The target is lithostathine-1-like, from Gigantopelta aegis.

Target sequence: MCYRLGLDKKNHDDAMAACQNDGGFLIRIDSQKKHDYFAELYQENVMSTSSQLWIDGDDSDDEDEWRFTDGTLMTYTHWASSEPDHNGDCVRIRLRNQKVEWWDDNCDRIHEYICETPTA

Starting minibinder sequence: RRSLEEILGLPDDPTPAQVRRAARRVAAARPGWQMFLSEEGRVWVRDADGRLVLEFDLKNPGRGYARELRQ

In silico complex, binder last:
């Protein structure tokens, strides 16, 4: 699996569409190990120029049921202690106080993003 | 032919942070250029035609190199 860094800011739908145009999707962070790997890269400014980054995950169909775009339920999450606060339907990650944690956000806001793709 | 330092505008013997920042800057500044990484810690950049521009290892970027550039 290869990952493409989306340095051009997009809303969540446009970011997903950009990843799908590559033949992939927004990154699915589905384990602690995967989260820790990308969190380290984020803290080192490898993946992004901003403090916020879109990832795959939304609860648009059912509140508090977070799903990837393939419809599977998200069983691994890394929410910040006060999140999700239900102010948004899309998942972003945030670098704050040297911590990388998940926040729900308005899907229309523009952020950088990261794609999982089958090609390099 | 162009070297990694020439493409990235880096001094000789750059630090890991210098290489990472420069690679991101180059990829972000050019339409259609893309920056990639693998779970093994390899980073590479392709131009708008899909040609490999540069490639390096996150753990040892100072020994990274630009692959042959087709201009």
């Amino acid at each position: 699996m290869c990952y493409r860094l989306g340095l051009d800011k997009k809303n969540h739908d446009d970011a997903m569409a950009a990843c799908q145009n590559d033949g992939g999707f927004l990154i699915r962070i589905d384990s602690q190990k995967k989260h820790d790997y990308f969190a380290e890269l984020y803290q080192e400014n490898v993946m992004s120029t901003s403090s916020q980054l879109w990832i795959d995950g939304d609860d648009s169909d059912d509140e508090d049921e977070w799903r990837f775009t393939d419809g599977t339920l998200m069983t691994y999450t890394h929410w910040a202690s006060s999140e999700p606060d239900h102010n948004g339907d899309c998942v972003r990650i945030r670098l704050r106080n040297q911590k990388v944690e998940w926040w729900d956000d308005n899907c229309d806001r523009i952020h950088e993003y990261i794609c999982e793709t089958p090609t390099a | 032919r162009r070297s990694l330092e020439e493409i990235l505008g880096l001094p000789d013997d750059p630090t890991p942070a210098q290489v990472r920042r420069a690679a991101r800057r180059v990829a972000a500044a050019r339409p259609g250029w893309q920056m990639f990484l693998s779970e093994e810690g390899r980073v590479w950049v392709r131009d708008a035609d899909g040609r490999l521009v540069l490639e390096f290892d996150l753990k040892n970027p100072g020994r990274g190199y630009a692959r042959e550039l087709r201009q």

All structures and effects on binding described here come from computation, and none from experiment.

## Candidate 1: F36W

With F36W, predicted binding comes out stronger than for the starting design. In the binder's first strand, F36 rests against the target's R4. Tryptophan keeps that contact and also reaches target C2, Y3, D22 and T117, so the gain probably comes from its larger ring covering more of this surface. The mutation is carried forward.

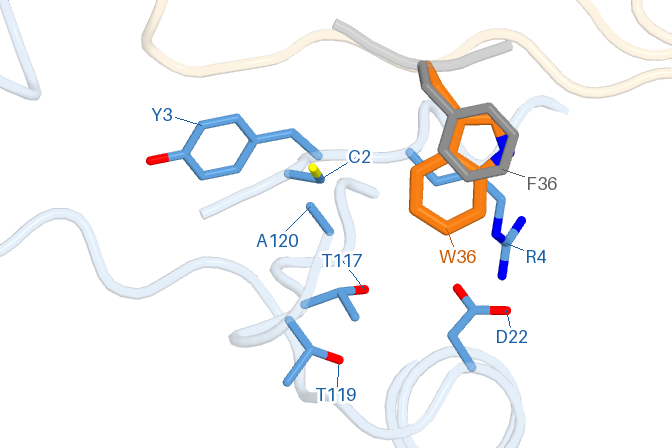
F36W, with the old side chain in gray, the new one in orange and target residues, including C2, Y3, R4, D22 and T117, in blue. Dashes in these pictures mark polar contacts in a single prediction; some don't hold up in repeat predictions, and the text doesn't count them.

## Candidate 2: I7Y, W36D and L37W

The I7Y, W36D and L37W variant looks, in the model, like a far worse binder than the best design so far. Beforehand, binder L37 pairs its backbone with target Y3 and touches target L5, while I7, in the binder's first helix, has no regular partner. The variant cannot be placed reliably, so its contacts are unknown. Losing the broad ring at 36 or crowding the strand at 37 could each be responsible. None of the mutations is kept.

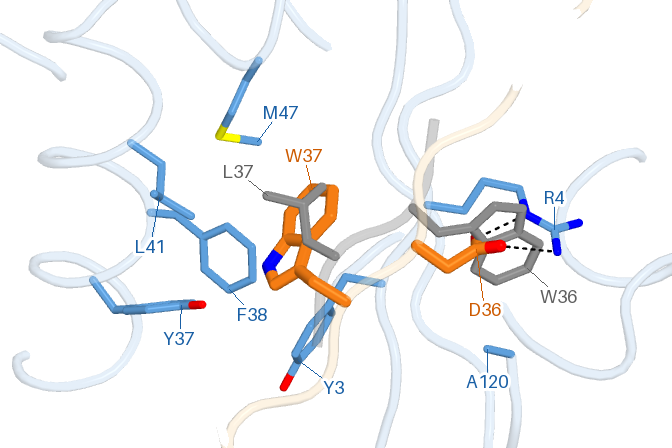
L37W and W36D, with target residues including Y3, R4, Y37 and F38.

## Candidate 3: R20F

The mutation under evaluation is R20F, and the result is predicted to bind far more tightly than the best design so far. In the binder's second helix, R20 forms a salt bridge with target E44 and touches target V46. Phenylalanine gives up the bridge and settles against the target's L5, V46 and M47. Burying these hydrophobic side chains is probably worth more than an ion pair that competes with water. R20F is kept.

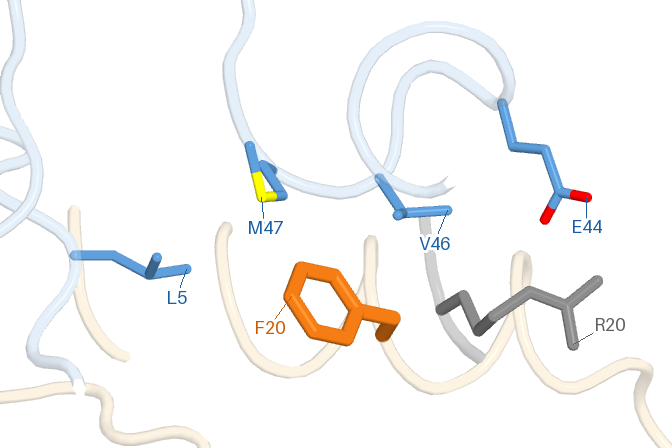
R20F among target L5, E44, V46 and M47.

## Candidate 4: G9R

The computed binding verdict on G9R is steady against the best design so far. Neither glycine nor arginine in this binder loop makes lasting contact with the target. Binder F20 picks up a contact with target S48, to no evident benefit, and G9 stays.

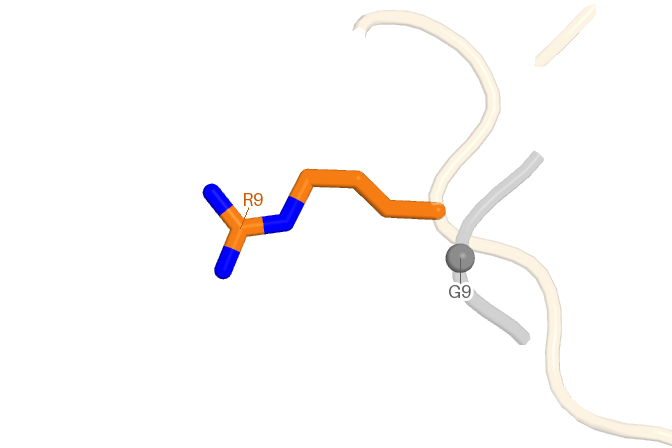
G9R, with no target residue near enough to be drawn.

## Candidate 5: Q18E

The prediction for Q18E reads as probably no real difference in affinity from the best design so far. Position 18 shares the binder's second helix with F20, but neither glutamine nor glutamate engages the target, so the new charge appears to have no partner there. Q18 is retained.

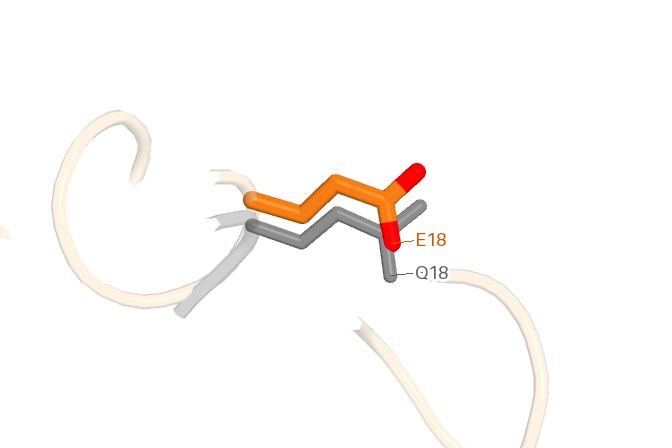
Q18E, with no target residue within drawing distance.

## Candidate 6: R21W

Applied to the best design so far, R21W is predicted to be neutral for binding. From the binder's second helix, R21 only grazes target E44, N45 and V46. Tryptophan makes a hydrogen bond to the backbone of target N45 and leans on target S48. These contacts with a polar stretch of loop may do little more than replace water. The mutation is set aside.

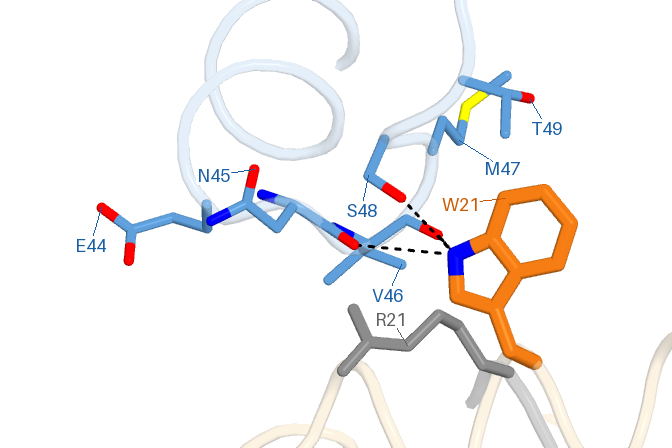
R21W beside the target stretch from E44 to T49.

## Candidate 7: R24E, L37I and E39Y

With R24E, L37I and E39Y, modelled binding comes out far weaker than for the best design so far. In the binder's second helix, position 24 leaves target L7, now hydrogen bonding to target S48 and touching T49. Binder I37 preserves the backbone pairing with target Y3 and adds contact with L5. In the following binder loop, Y39 lies against target Y3 and Y37 but lacks glutamate's hydrogen bond to Y3 and its contact with target M1. That loss and the charge reversal at 24 are plausible causes, but cannot be separated. The candidate is dropped.

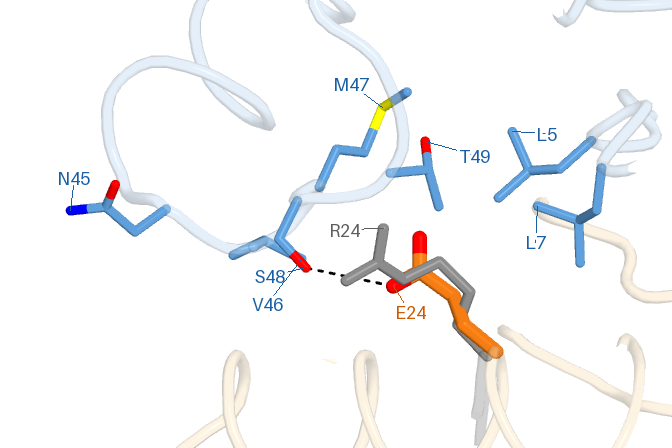
R24E, with target residues including L7, S48 and T49.

## Candidate 8: A27P

The A27P variant looks like a worse binder than the best design so far in the prediction. Alanine merely brushes target L7, whereas proline sits against it, and binder R24 gains a hydrogen bond to the backbone of target V46. These contacts do not explain the loss. Proline lacks an amide hydrogen and may strain the binder's second helix, where it sits. A27 stays.

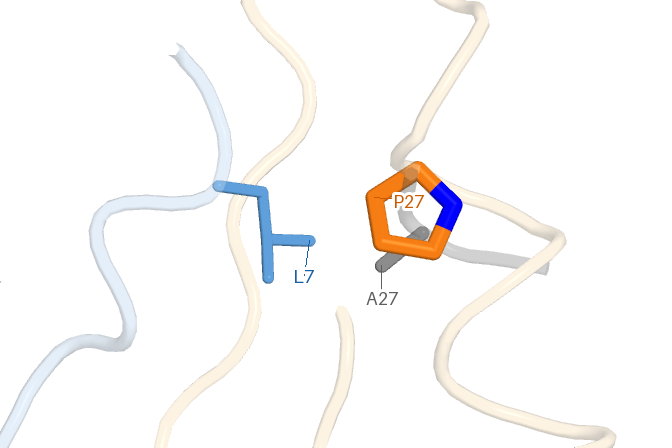
A27P next to target L7.

## Candidate 9: R2P, L37F and G62A

Here R2P, L37F and G62A are evaluated together, and the result is computed to bind more loosely than the best design so far. Binder loop positions 2 and 62 have no stable target contact before or after. In the binder's first strand, F37 keeps the backbone bond to target Y3 and adds ring contacts with target Y3, F38 and I114, while binder E39 reaches target Y37. The added contact does not account for the outcome: the ring may fit awkwardly, or the loop mutations may carry a cost. The set is not adopted.

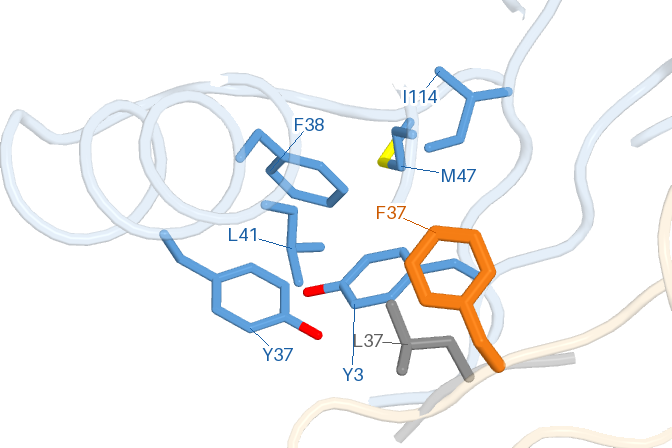
L37F, with target residues including Y3, F38 and I114.

## Candidate 10: W36F

For the reversion W36F, the predicted binding verdict is steady relative to the best design so far. Phenylalanine in the binder's first strand holds on to target R4 and A120 but lets go of C2, Y3, D22 and T117. Given the earlier gain from tryptophan, the contacts do not explain the tie. Its advantage may be modest, or may matter less with binder F20 present. W36 remains.

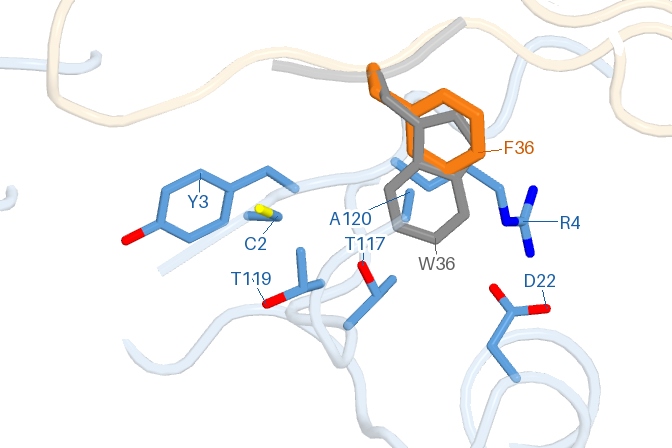
W36F, with target residues including R4, D22, T117 and A120.

## Candidate 11: E39D, E55D and G62A

The computed reading of E39D, E55D and G62A is a probable gain in affinity over the best design so far. In the loop after the binder's first strand, E39 already touches target M1 and Y3 and hydrogen bonds to Y3. The shorter aspartate keeps all this and adds hydrogen bonding to the backbone of M1, including a link between the main chains. Binder R24 also gains contact with target M47.

Binder positions 55, in the third strand, and 62, in a loop, stay out of the interface. D39 is thus the likeliest contributor, perhaps by extending the strand pairing, although its effect is not isolated. All three mutations are carried forward.

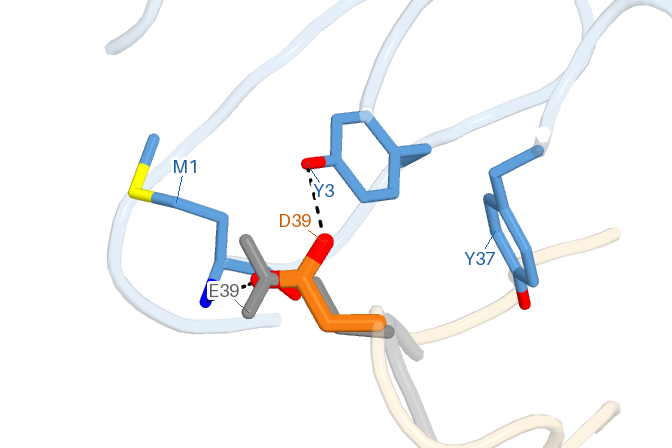
E39D with target M1, Y3 and Y37.

## Candidate 12: F20Q

Applied to the best design so far, F20Q is predicted to be detrimental to binding. The ring on the binder's second helix lies against target L5, N45 and M47, whereas glutamine reaches only V46. Binder S38 also loses its backbone hydrogen bond to target Y37. New contacts nearby, including a salt bridge from binder R21 to target E44, do not compensate, which supports the inference that this site favors hydrophobic burial. F20 stays.

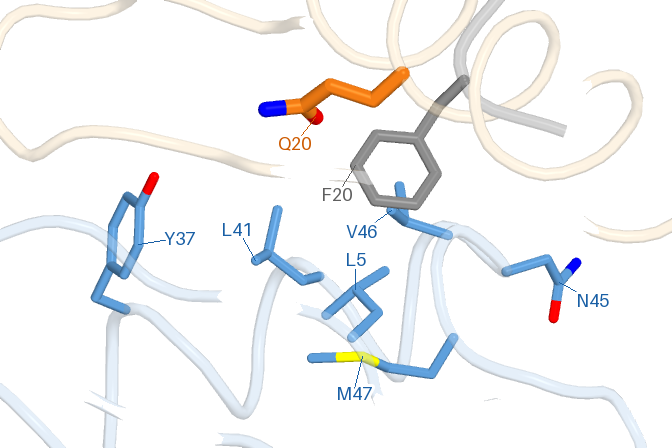
F20Q, with target residues including L5, N45, V46 and M47.

## Candidate 13: W36A

With W36A, predicted binding comes out far weaker than for the best design so far. Alanine in the binder's first strand retains contact with target R4 but cannot reach C2, Y3, D22 or T117. Phenylalanine gives up those same partners without a clear penalty, so the damage probably reflects having no ring to cover R4 and its surroundings. W36 is retained.

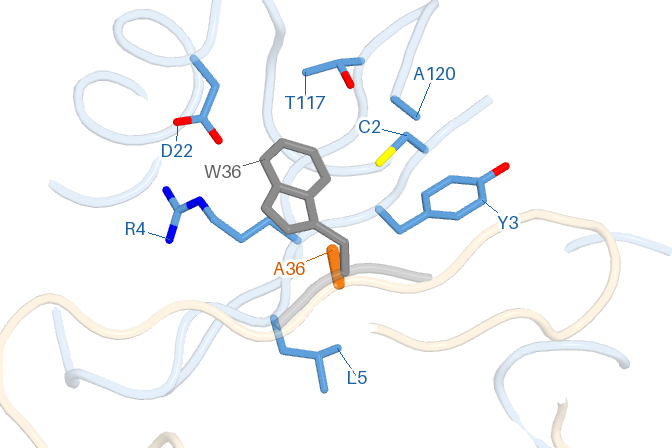
W36A, with target residues including C2, Y3, R4, D22 and T117.

## Candidate 14: R21F

As modelled, the R21F variant looks like neither a better nor a worse binder than the best design so far. This binder helix position exchanges contact with target V46 for N45, S48 and T49, while binder R24 loses touch with target M47. As with tryptophan here, a ring against these polar residues seems to earn little. R21 stays.

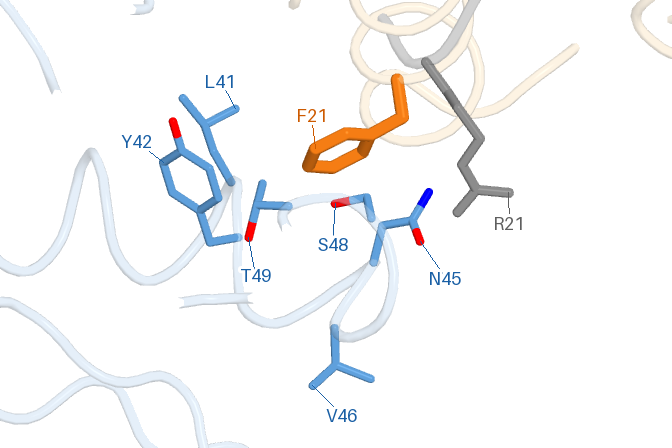
R21F, with target residues including N45, V46, S48 and T49.

## Candidate 15: F20K, M35F and D39E

Under evaluation are F20K, M35F and D39E, and the resulting binder is expected to hold the target more loosely than the best design so far. Binder K20 forms a salt bridge with target E44 and touches L41 and V46, but abandons target L5, N45 and M47. In the binder's first strand, F35 keeps the backbone pairing with target L5 and adds contact with V46. Binder E39 still bonds to target Y3 but loses M1. The changes at 20 and 39 both fit earlier trends, though neither can be singled out. The set is discarded.

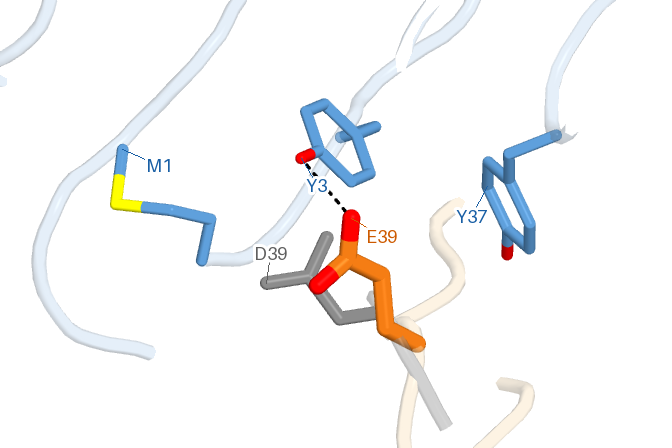
D39E with target M1, Y3 and Y37.

## Candidate 16: S38G

On S38G, the modelled verdict is that binding holds level with the best design so far. This residue of the binder's first strand bonds to target Y37 through its backbone, which glycine also does, so the serine side chain appears dispensable. Binder R24 slips away from target L7 and M47, and binder W36 from target D22, without evident cost. S38 is retained.

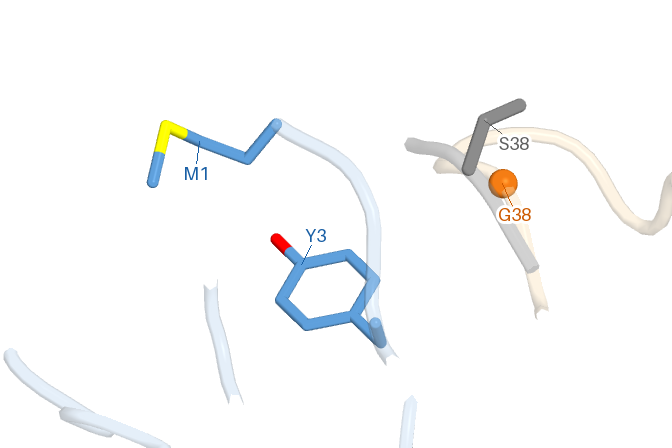
S38G near target M1 and Y3.

## Candidate 17: A17S, Q34D and W36R

The prediction for A17S, Q34D and W36R points to a probable large loss of affinity against the best design so far. In the binder's second helix, position 17 trades a backbone hydrogen bond with target N45 for a bond to the backbone of target E44. In the binder's first strand, D34 nearly loses glutamine's contact with target R4. Binder R36 gains a salt bridge to target D22, but leaves C2 and T117 and brings its positive charge close to target R4. Binder W44 also parts from target C2. Repulsion and the missing ring are likely causes, though the other mutations may contribute. None is kept.

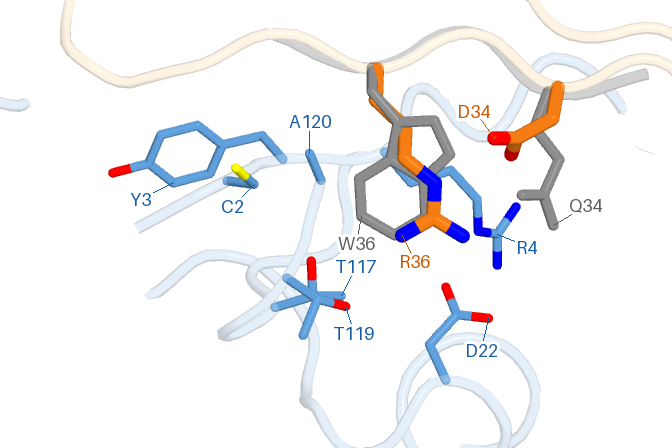
W36R and Q34D, with target residues including C2, Y3, R4 and D22.

## Candidate 18: M35L

Introduced into the best design so far, M35L is predicted to leave binding about unchanged. In the binder's first strand, leucine pairs its backbone with target L5 and nestles against it just as methionine does, suggesting that either hydrophobic side chain serves. Binder R24 exchanges contact with target M47 for a hydrogen bond to target S50. M35 stays.

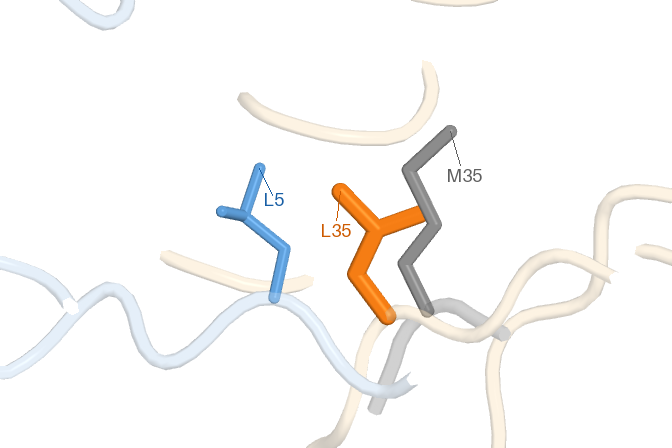
M35L beside target L5.

## Candidate 19: W36H

With W36H, computed binding comes out weaker than for the best design so far. Histidine in the binder's first strand touches only target R4, losing C2, Y3, D22 and T117. The penalty is milder than for alanine, while phenylalanine shows none in an earlier background. A small, polar ring thus seems only a partial substitute for a larger, hydrophobic one. W36 is kept.

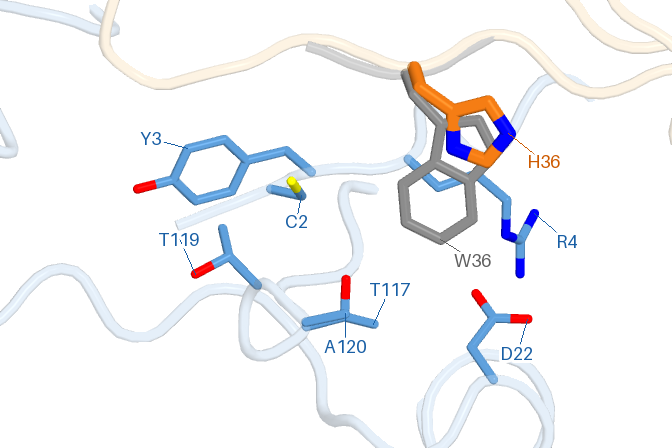
W36H, with target residues including C2, Y3, R4, D22 and T117.

## The resulting design

The best design overall is candidate 11, which carries R20F, F36W, E39D, E55D and G62A and is predicted to bind far better than the starting design, with a confidently modelled interface.

Final sequence: RRSLEEILGLPDDPTPAQVFRAARRVAAARPGWQMWLSDEGRVWVRDADGRLVLDFDLKNPARGYARELRQ

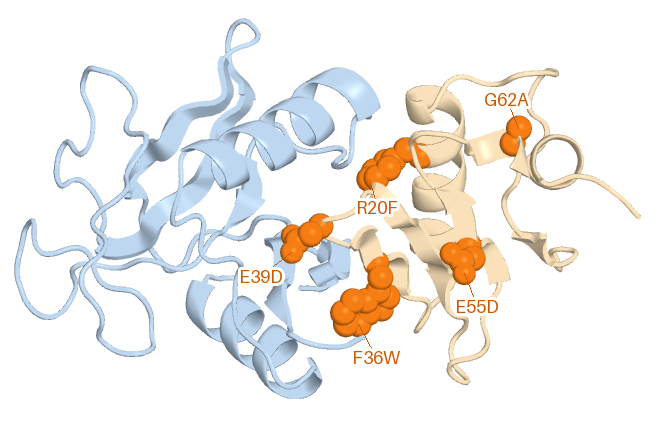
The whole final complex, with the target in pale blue, the binder in pale orange and the side chains that differ from the start as orange spheres.

The predictions favor a binder whose first strand pairs with the target's N-terminal strand, through backbone bonds from binder positions 35 and 37 to target L5 and Y3. Between them, position 36 needs a large aromatic ring against target R4: tryptophan reaches furthest, and phenylalanine can match it in predicted binding. Methionine or leucine suits position 35. Aspartate at 39 appears to extend the pairing to target M1, although its gain is seen only alongside other mutations. On the binder's second helix, the largest predicted gain comes from phenylalanine at 20, against the hydrophobic patch around target L5, V46 and M47.

The predictions disfavor polar or charged residues at binder position 20, alanine or histidine at 36, and proline at 27. Charges at 36, replacements for L37, and R24E or E39Y occur only in losing combinations, so they warrant caution without being individually to blame. Aromatic rings at 21 bring no predicted benefit, nor do new charges at 9 and 18. Above all, the predictions favor keeping the rings at 20 and 36, even where a charged replacement offers a salt bridge.